The target was tRNA(adenine(34)) deaminase from the Terrabacteria group.

Target sequence: MNDRYFMELAYKNAKKAYKMDESPIGAVIVRGNEVISCGYNKKNKTNDVTNHAEIIAIRKACKKLNNWRLNDCKIYITLEPCPMCASAIRQARIKEIYYNESNRNSQNIEIIEKILSVTDINPKVKITKTDFSDLAANNILNSFYQKKR

Starting minibinder: SREEMIKILAKLFEFFMDKQNAVEEAVEDIEIEAKKKGLDPEKLKEIKEKAQPIIDFYDANQDITQKMILLLEQ

Folding the sequences together gives this model.
């Protein structure tokens, strides 16, 4: 399995969130070539502002591995992570972030890159935008926001 | 071909993932309803405990299926 498959799996989870009237965001945590956990947005259902796809995936991965450290893990996210999730990913010591769609506000990526590059006891986190435009072309984010108008 | 066999196993992996999600969501829905109705916390605890082996079964089958895929990728 490869980067494209892992991002496809993240979109499968995003579709789950969409069907549940949640922001259609999905996340997948991988170690080596194995999927460790998946998450999708559950903020509204649970009344928990922190229940983003990334946070749910991190919690599940930590539980599965019986470790709060997710060294050697990568995370695949359908949408650019917010500052909260970027900080959580850094605290979890995840090596790499892959995201496929940019946030509507392009200034956010500069803030995210600063958060991920802080030189302290946590290792730096590499962030890469993938260009799987066919996965983004389904426009479930646009459909979701049009419903909310 | 090797690629086709991997695609078959990927569908099986996704089947187990979907089943795990369904069980977890059912438990979450019961928990939300229990909070609304004020159900006995011990009954909710027992329901969650009985659900956990089902969740673990689907999680383990995801891991097994991934090992089959890794074997074919070697």
């Amino acid at each position: 399995m490869n980067d494209r498959y892992f991002m496809e799996l993240a979109y499968k989870n995003a579709k789950k969130a969409y069907k549940m009237d949640e922001s259609p965001i999905g996340a997948v945590i991988v170690r080596g070539n194995e999927v460790i956990s998946c998450g999708y947005n559950k903020k509204n259902k649970t009344n928990d502002v922190t229940n983003h796809a990334e946070i749910i995936a991190i919690r599940k991965a930590c539980k599965k591995l019986n470790n709060w450290r997710l060294n050697d893990c990568k995370i695949y996210i359908t949408l650019e992570p917010c500052p909260m999730c970027a900080s959580a990913i850094r605290q979890a010591r995840i090596k790499e972030i892959y995201y496929n769609e940019s946030n509507r506000n392009s200034q956010n990526i500069e803030i995210i890159e600063k958060i991920l590059s802080v030189t302290d006891i946590n290792p730096k986190v590499k962030i890469t935008k993938t260009d799987f435009s066919d996965l983004a072309a389904n426009n479930i984010l646009n459909s979701f926001y049009q419903k909310k108008r | 071909s090797r690629e086709e066999m991997i695609k078959i196993l990927a569908k099986l992996f996704e089947f187990f993932m979907d089943k795990q999600n369904a069980v977890e969501e059912a438990v979450e829905d019961i928990e939300i309803e229990a909070k609304k109705k004020g159900l006995d916390p011990e009954k909710l605890k027992e329901i969650k405990e009985k659900a956990q082996p089902i969740i673990d079964f689907y999680d383990a089958n995801q891991d097994i299926t991934q090992k089959m895929i890794l074997l074919l990728e070697q």

Every structure and ranking here was computed, not measured in an experiment.

## Mutant 1: Lys43Glu

This edit reversed the charge of Lys43, a residue in the binder's second helix with no lasting contact to the target. The mutant ranked about the same as the starting design and was not kept. The glutamate made no lasting contact either, which probably explains why the charge mattered so little.

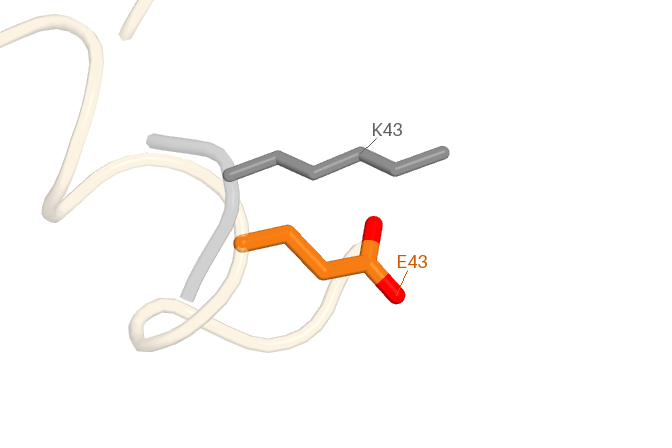
Lys43Glu, with the old side chain in gray and the new one in orange; target residues, blue in the close-ups, are too distant to appear here. Each close-up shows one of several predicted models, with close polar atoms joined by dashes; the discussion ignores those that don't recur across predictions.

## Mutant 2: Ala10Lys

Ala10, in the binder's first helix, rested against target Tyr5. With lysine there, the mutant ranked better and became the best design so far.

Lys10 also lay against target Tyr5, and its long aliphatic stem may have covered the ring better than a methyl group could. Elsewhere, binder Gln52 gained a hydrogen bond to target Lys63 and binder Met17 lost contact with target Lys12, so the effect may not have been purely local.

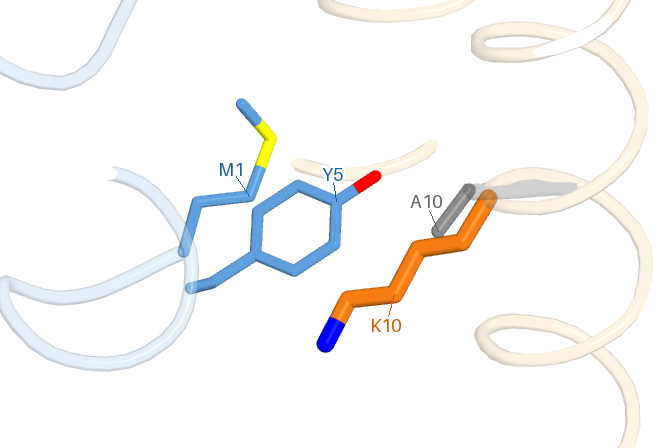
Ala10Lys beside target Met1 and Tyr5.

## Mutant 3: Asn21Val+Glu73Trp

Binder Asn21, in helix 1, hydrogen-bonded to target Asn13 and touched target Tyr40. Binder Glu73, at the end of helix 2, hydrogen-bonded to the backbone of target Met1. Making both hydrophobic gave a mutant that ranked worse.

Val21 leaned on target Lys16 instead, while Trp73 only grazed target Met1 and Asn33. The lost hydrogen bonds were a plausible cause, though the cost could not be divided between the edits.

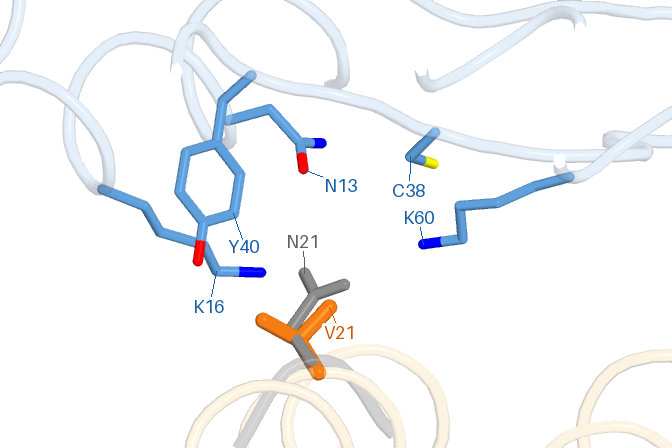
Asn21Val among target Asn13, Lys16, Cys38, Tyr40 and Lys60.

## Mutant 4: Lys10Asp+Gln66Ser

Binder Lys10 lay on target Tyr5. Binder Gln66, in helix 2, nestled against target Met1, Glu34 and Val35 and hydrogen-bonded to that valine's backbone. The double mutant ranked far worse.

The binder could no longer be placed reliably on the target, leaving no new contacts to interpret. Aspartate lacks lysine's long stem and serine lacks glutamine's reach, so either edit could have undermined this end of the interface.

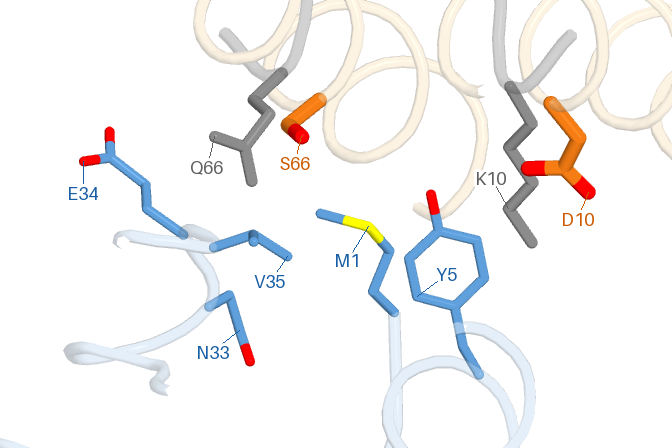
Lys10Asp+Gln66Ser with target Met1, Tyr5, Asn33, Glu34 and Val35.

## Mutant 5: Met17Leu

From helix 1, binder Met17 touched target Leu9 and Cys38. The leucine version ranked worse than the best design so far.

Leu17 held on to target Cys38 but not Leu9, and binder Ile69 lost target Met1. A new salt bridge from binder Glu14 to target Lys12 did not make up the difference. Leucine is also hydrophobic, but shorter and branched, so it probably fitted this surface less well than flexible methionine.

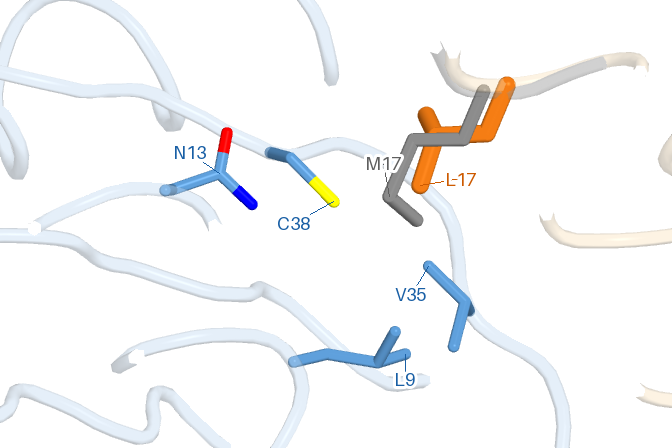
Met17Leu facing target Leu9, Asn13, Val35 and Cys38.

## Mutant 6: Asp29Tyr+Gln66Val

Binder Asp29, in helix 1, formed a salt bridge with target Lys45, while binder Gln66 had its hydrogen bond to the backbone of target Val35. This pair of edits ranked far worse.

No trustworthy arrangement of the complex emerged. Tyrosine cannot form a salt bridge, and valine has no side-chain hydrogen-bonding group and is a poorer helix former than glutamine. Either change might have contributed.

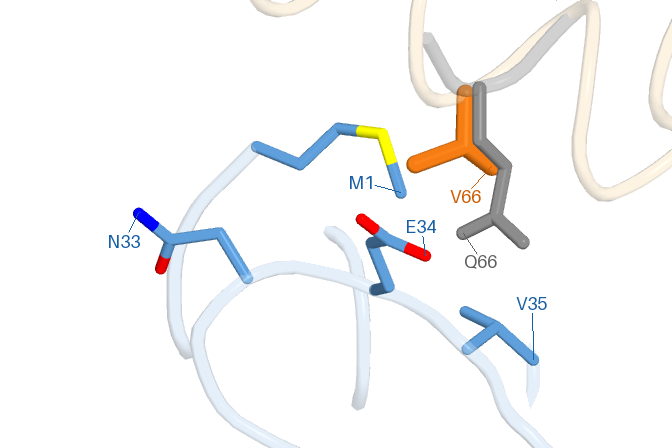
Gln66Val, with the mutant laid onto the earlier design's pose, near target Met1, Asn33, Glu34 and Val35.

## Mutant 7: Lys10Arg

Arginine preserved the positive charge of binder Lys10, the residue lying on target Tyr5. The result ranked worse.

Arg10 still touched that tyrosine, but binder Gln66 lost target Met1, and binder Gln52 lost its hydrogen bond to target Lys63. Positive charge alone was apparently not enough. The broader guanidinium group may have fitted less comfortably near the target's N-terminus.

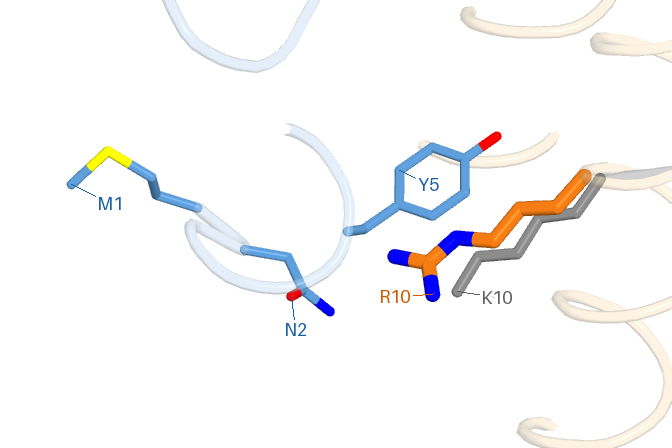
Lys10Arg next to target Met1, Asn2 and Tyr5.

## Mutant 8: Asp63Met+Leu70Tyr

Both edits fell in binder helix 2, where Asp63 paired with target Lys64 and Leu70 touched target Glu34. The ranking was essentially unchanged, and neither edit was carried forward.

Met63 lay against target Glu34 and Lys64, whereas Tyr70 found no consistent partner. The methionine's packing may have offset the lost contacts, but neither edit was tried alone.

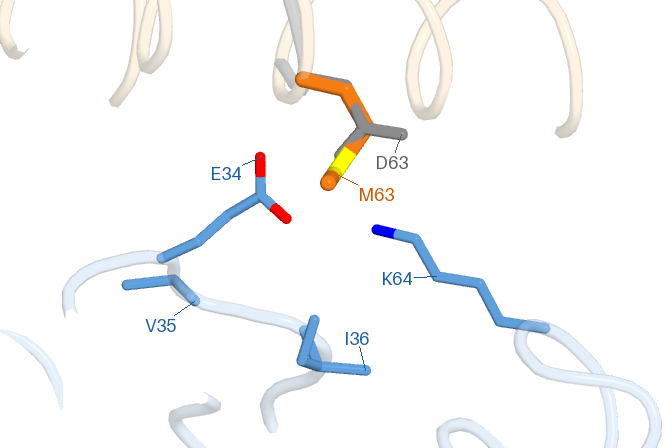
Asp63Met with target Glu34, Val35, Ile36 and Lys64.

## Mutant 9: Phe13Val+Glu73Trp

Binder Phe13, in helix 1, covered the hydrophobic target residues Leu9 and Val35, and binder Glu73 bonded to the backbone of target Met1. With both replaced, the design ranked far worse.

Val13 merely brushed target Tyr5, and Trp73 settled against target Asn2 and Asn33. Binder Glu14 also lost its hydrogen bond to target Tyr5. Mutant 3 had carried Glu73Trp with a smaller penalty, which hinted that losing the phenyl ring was costly, although that comparison did not isolate it.

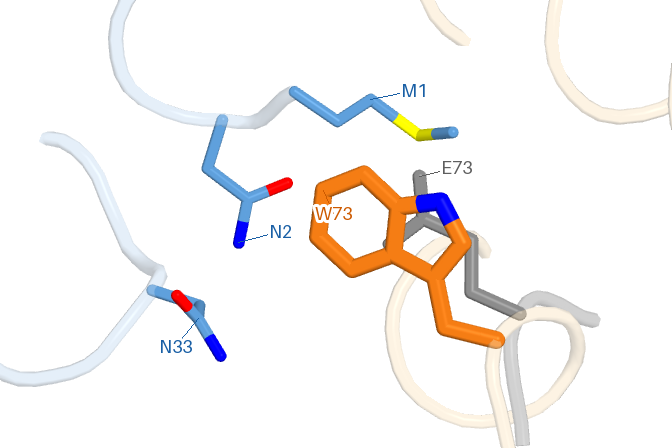
Glu73Trp beside target Met1, Asn2 and Asn33.

## Mutant 10: Gln66Trp

Here the only edit was at binder Gln66, which touched target Met1, Glu34 and Val35 and bonded to the valine's backbone. Tryptophan ranked far worse.

Trp66 spread across target Tyr5, Phe6, Asn33, Glu34 and Val35, but its hydrogen bond went to the backbone of target Asn33. Binder Glu73 lost its bond to target Met1, and binder Asp63 ended up near the like-charged target Glu34. The larger ring probably gained its contacts at the expense of helix 2's overall fit.

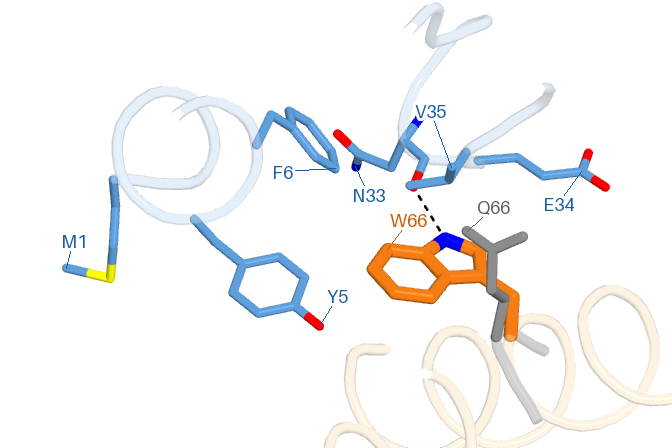
Gln66Trp among target Met1, Tyr5, Phe6, Asn33, Glu34 and Val35.

## Mutant 11: Gln66His

Histidine, polar and closer to glutamine in size, next replaced binder Gln66 opposite the backbone of target Val35. It too ranked far worse.

His66 touched target Met1, Asn33 and Glu34, bonding to the backbones of the latter two, and binder Asp63 again approached target Glu34. Both single edits at this position had lost the hydrogen bond to target Val35, suggesting that this particular bond set the helix in place. The serine and valine double mutants were consistent with that reading.

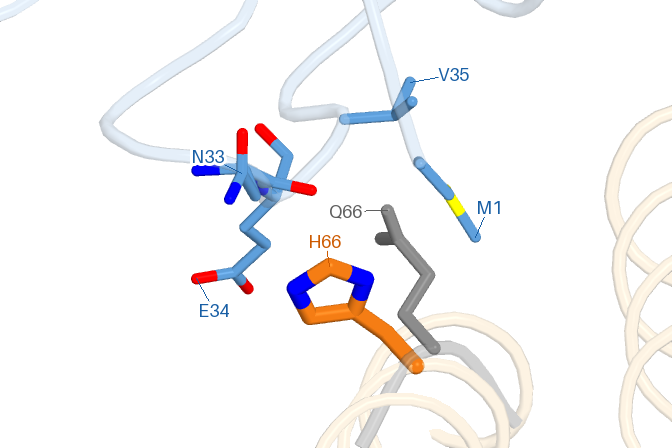
Gln66His against target Met1, Asn33, Glu34 and Val35.

## Mutant 12: Glu25Asp

This edit removed one methylene from binder Glu25, a helix 1 residue that hydrogen-bonded to target Tyr40. The mutant ranked better, making Ala10Lys+Glu25Asp the best design so far.

Asp25 kept the hydrogen bond, sat against the tyrosine and added a salt bridge to target Lys42. Nearby, binder Glu28 gained contact with target Lys45 and Thr46. The shorter acid probably let the helix settle closer to this basic patch, outweighing losses elsewhere, such as binder Met17's contact with target Leu9.

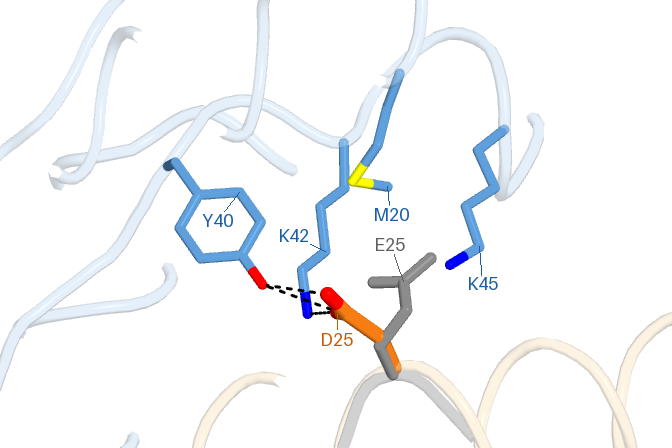
Glu25Asp with target Met20, Tyr40, Lys42 and Lys45.

## Mutant 13: Asp29Arg+Glu73Arg

Two binder acids became arginines: Asp29, which paired with target Lys45, and Glu73, which bonded to the backbone of target Met1. The combination ranked far worse.

Arg29 had no stable partner, Arg73 scarcely reached target Met1, and binder Glu28 also lost its salt bridge to target Lys45. Repulsion between Arg29 and the target's lysines was a likely contributor, though the lost bond at binder position 73 could also have mattered.

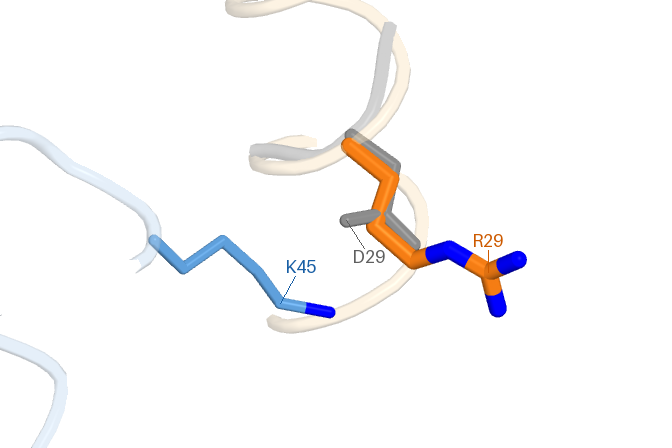
Asp29Arg near target Lys45.

## Mutant 14: Glu33Ala

Binder Glu33, in helix 1, had no persistent contact with the target. Trimming it to alanine left the ranking about level, so the glutamate stayed. Ala33 did not engage the target either, as expected for a position outside the interface.

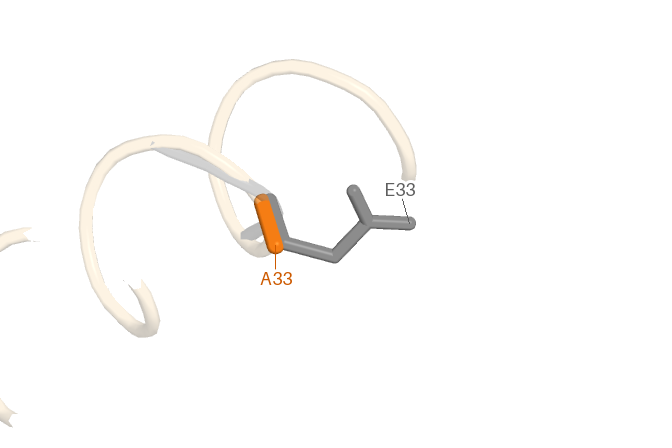
Glu33Ala, with no target residue near enough to be drawn.

## Mutant 15: Asp18Tyr+Asn21Ile

In binder helix 1, Asp18 formed a salt bridge with target Lys12, and Asn21 bonded to target Asn13 while touching target Lys16 and Tyr40. This mutant ranked worse than the best design so far.

Tyr18 only skimmed target Lys12, and Ile21 made glancing contact with target Asn13, Lys16, Tyr40 and Lys60. As in mutant 3, greasier side chains seemed a poor trade for polar bonds, though binder Asn21 was never edited alone.

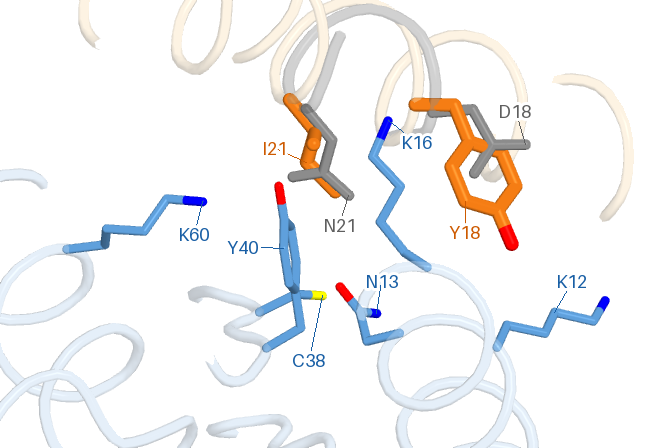
Asp18Tyr+Asn21Ile facing target Lys12, Asn13, Lys16, Cys38, Tyr40 and Lys60.

## Mutant 16: Leu39Asp+Ile55Leu

Leu39 sat in the binder's loop and Ile55 in its second helix, neither in regular contact with the target. Together the edits ranked better, and both joined the best design so far.

The new residues also stayed off the target, although binder Leu70 gained contact with target Met1 and Asn33. Contacts at the edited sites did not explain the gain. Aspartate often suits loops and leucine favors helices more than isoleucine does, so either edit may have adjusted the binder's own fold.

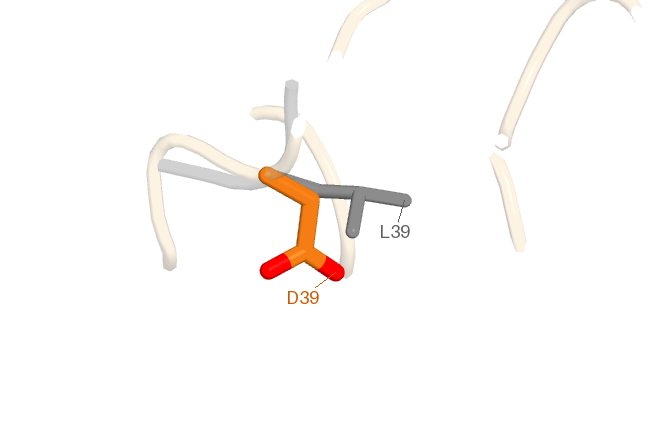
Leu39Asp, with no target residue within drawing range.

## Mutant 17: Asp29Asn

This edit neutralized binder Asp29, a salt-bridge partner of target Lys45, while preserving its shape. The mutant ranked about the same and was not adopted.

Asn29 hydrogen-bonded to the same lysine, and binder Leu70 lost target Met1. A neutral polar partner apparently sufficed here, perhaps because neighboring binder acids still supplied negative charge.

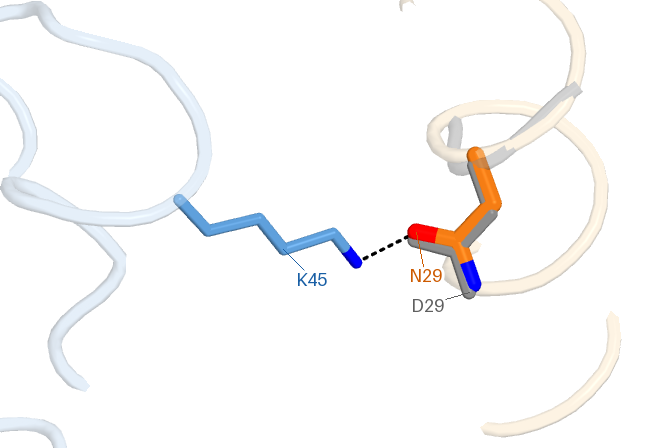
Asp29Asn beside target Lys45.

## Mutant 18: Lys10Arg

Arginine again replaced binder Lys10 on target Tyr5, now in a design carrying Glu25Asp+Leu39Asp+Ile55Leu. Once more it ranked worse.

Arg10 kept the tyrosine contact, but binder Leu70 came away from target Met1. Both arginine mutants thus disturbed packing at the target's N-terminus. However, mutant 17 had lost the same contact without penalty, so that loss alone did not explain the preference for lysine.

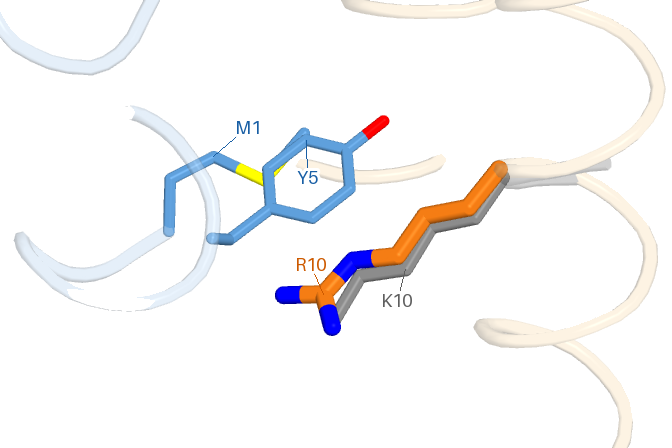
Lys10Arg with target Met1 and Tyr5.

## The final design

The best design overall was mutant 16, which carried Ala10Lys+Glu25Asp+Leu39Asp+Ile55Leu. It ranked far better than the start, and its interface was predicted with confidence.

Final sequence: SREEMIKILKKLFEFFMDKQNAVEDAVEDIEIEAKKKGDDPEKLKEIKEKAQPILDFYDANQDITQKMILLLEQ

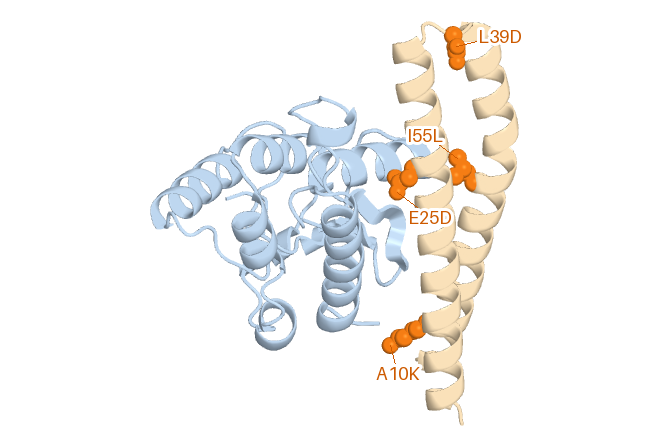
The whole final complex, with the target in pale blue, the binder in pale orange and side chains that differ from the start as orange spheres.

## What the predictions favored

Around the target's first helix and the neighboring strand, the predictions favored a precise fit. The clearest case was binder Gln66, bonded to the backbone of target Val35: every mutant that replaced it ranked far worse. Nearby, the preferred binder residues were Lys10 on target Tyr5, a flexible Met17 on target Cys38 and, less certainly, an aromatic Phe13 on target Val35. Binder Glu14 bonded to target Tyr5, while binder Ile69, Leu70 and Glu73 gathered around target Met1.

Across the target's lysine-rich surface, the favored side chains were acidic or polar. Binder Asp25 outranked glutamate beside target Tyr40 and Lys42, binder Glu28 paired with target Lys42 and Lys45, and binder position 29 accepted aspartate or asparagine. The final binder also matched Asp18 to target Lys12 and Lys16, Asn21 to target Asn13, Glu24 to target Lys60, and Asp59 and Asp63 to target Lys64. Away from the interface, binder Asp39 and Leu55 were favored as a pair.

In the binder, the predictions argued against tryptophan or histidine at 66, arginine at 10 and leucine at 17. On the weaker evidence of double mutants, they also discouraged shrinking Phe13, making positions 18 and 21 hydrophobic, and putting positive charges at 29 and 73.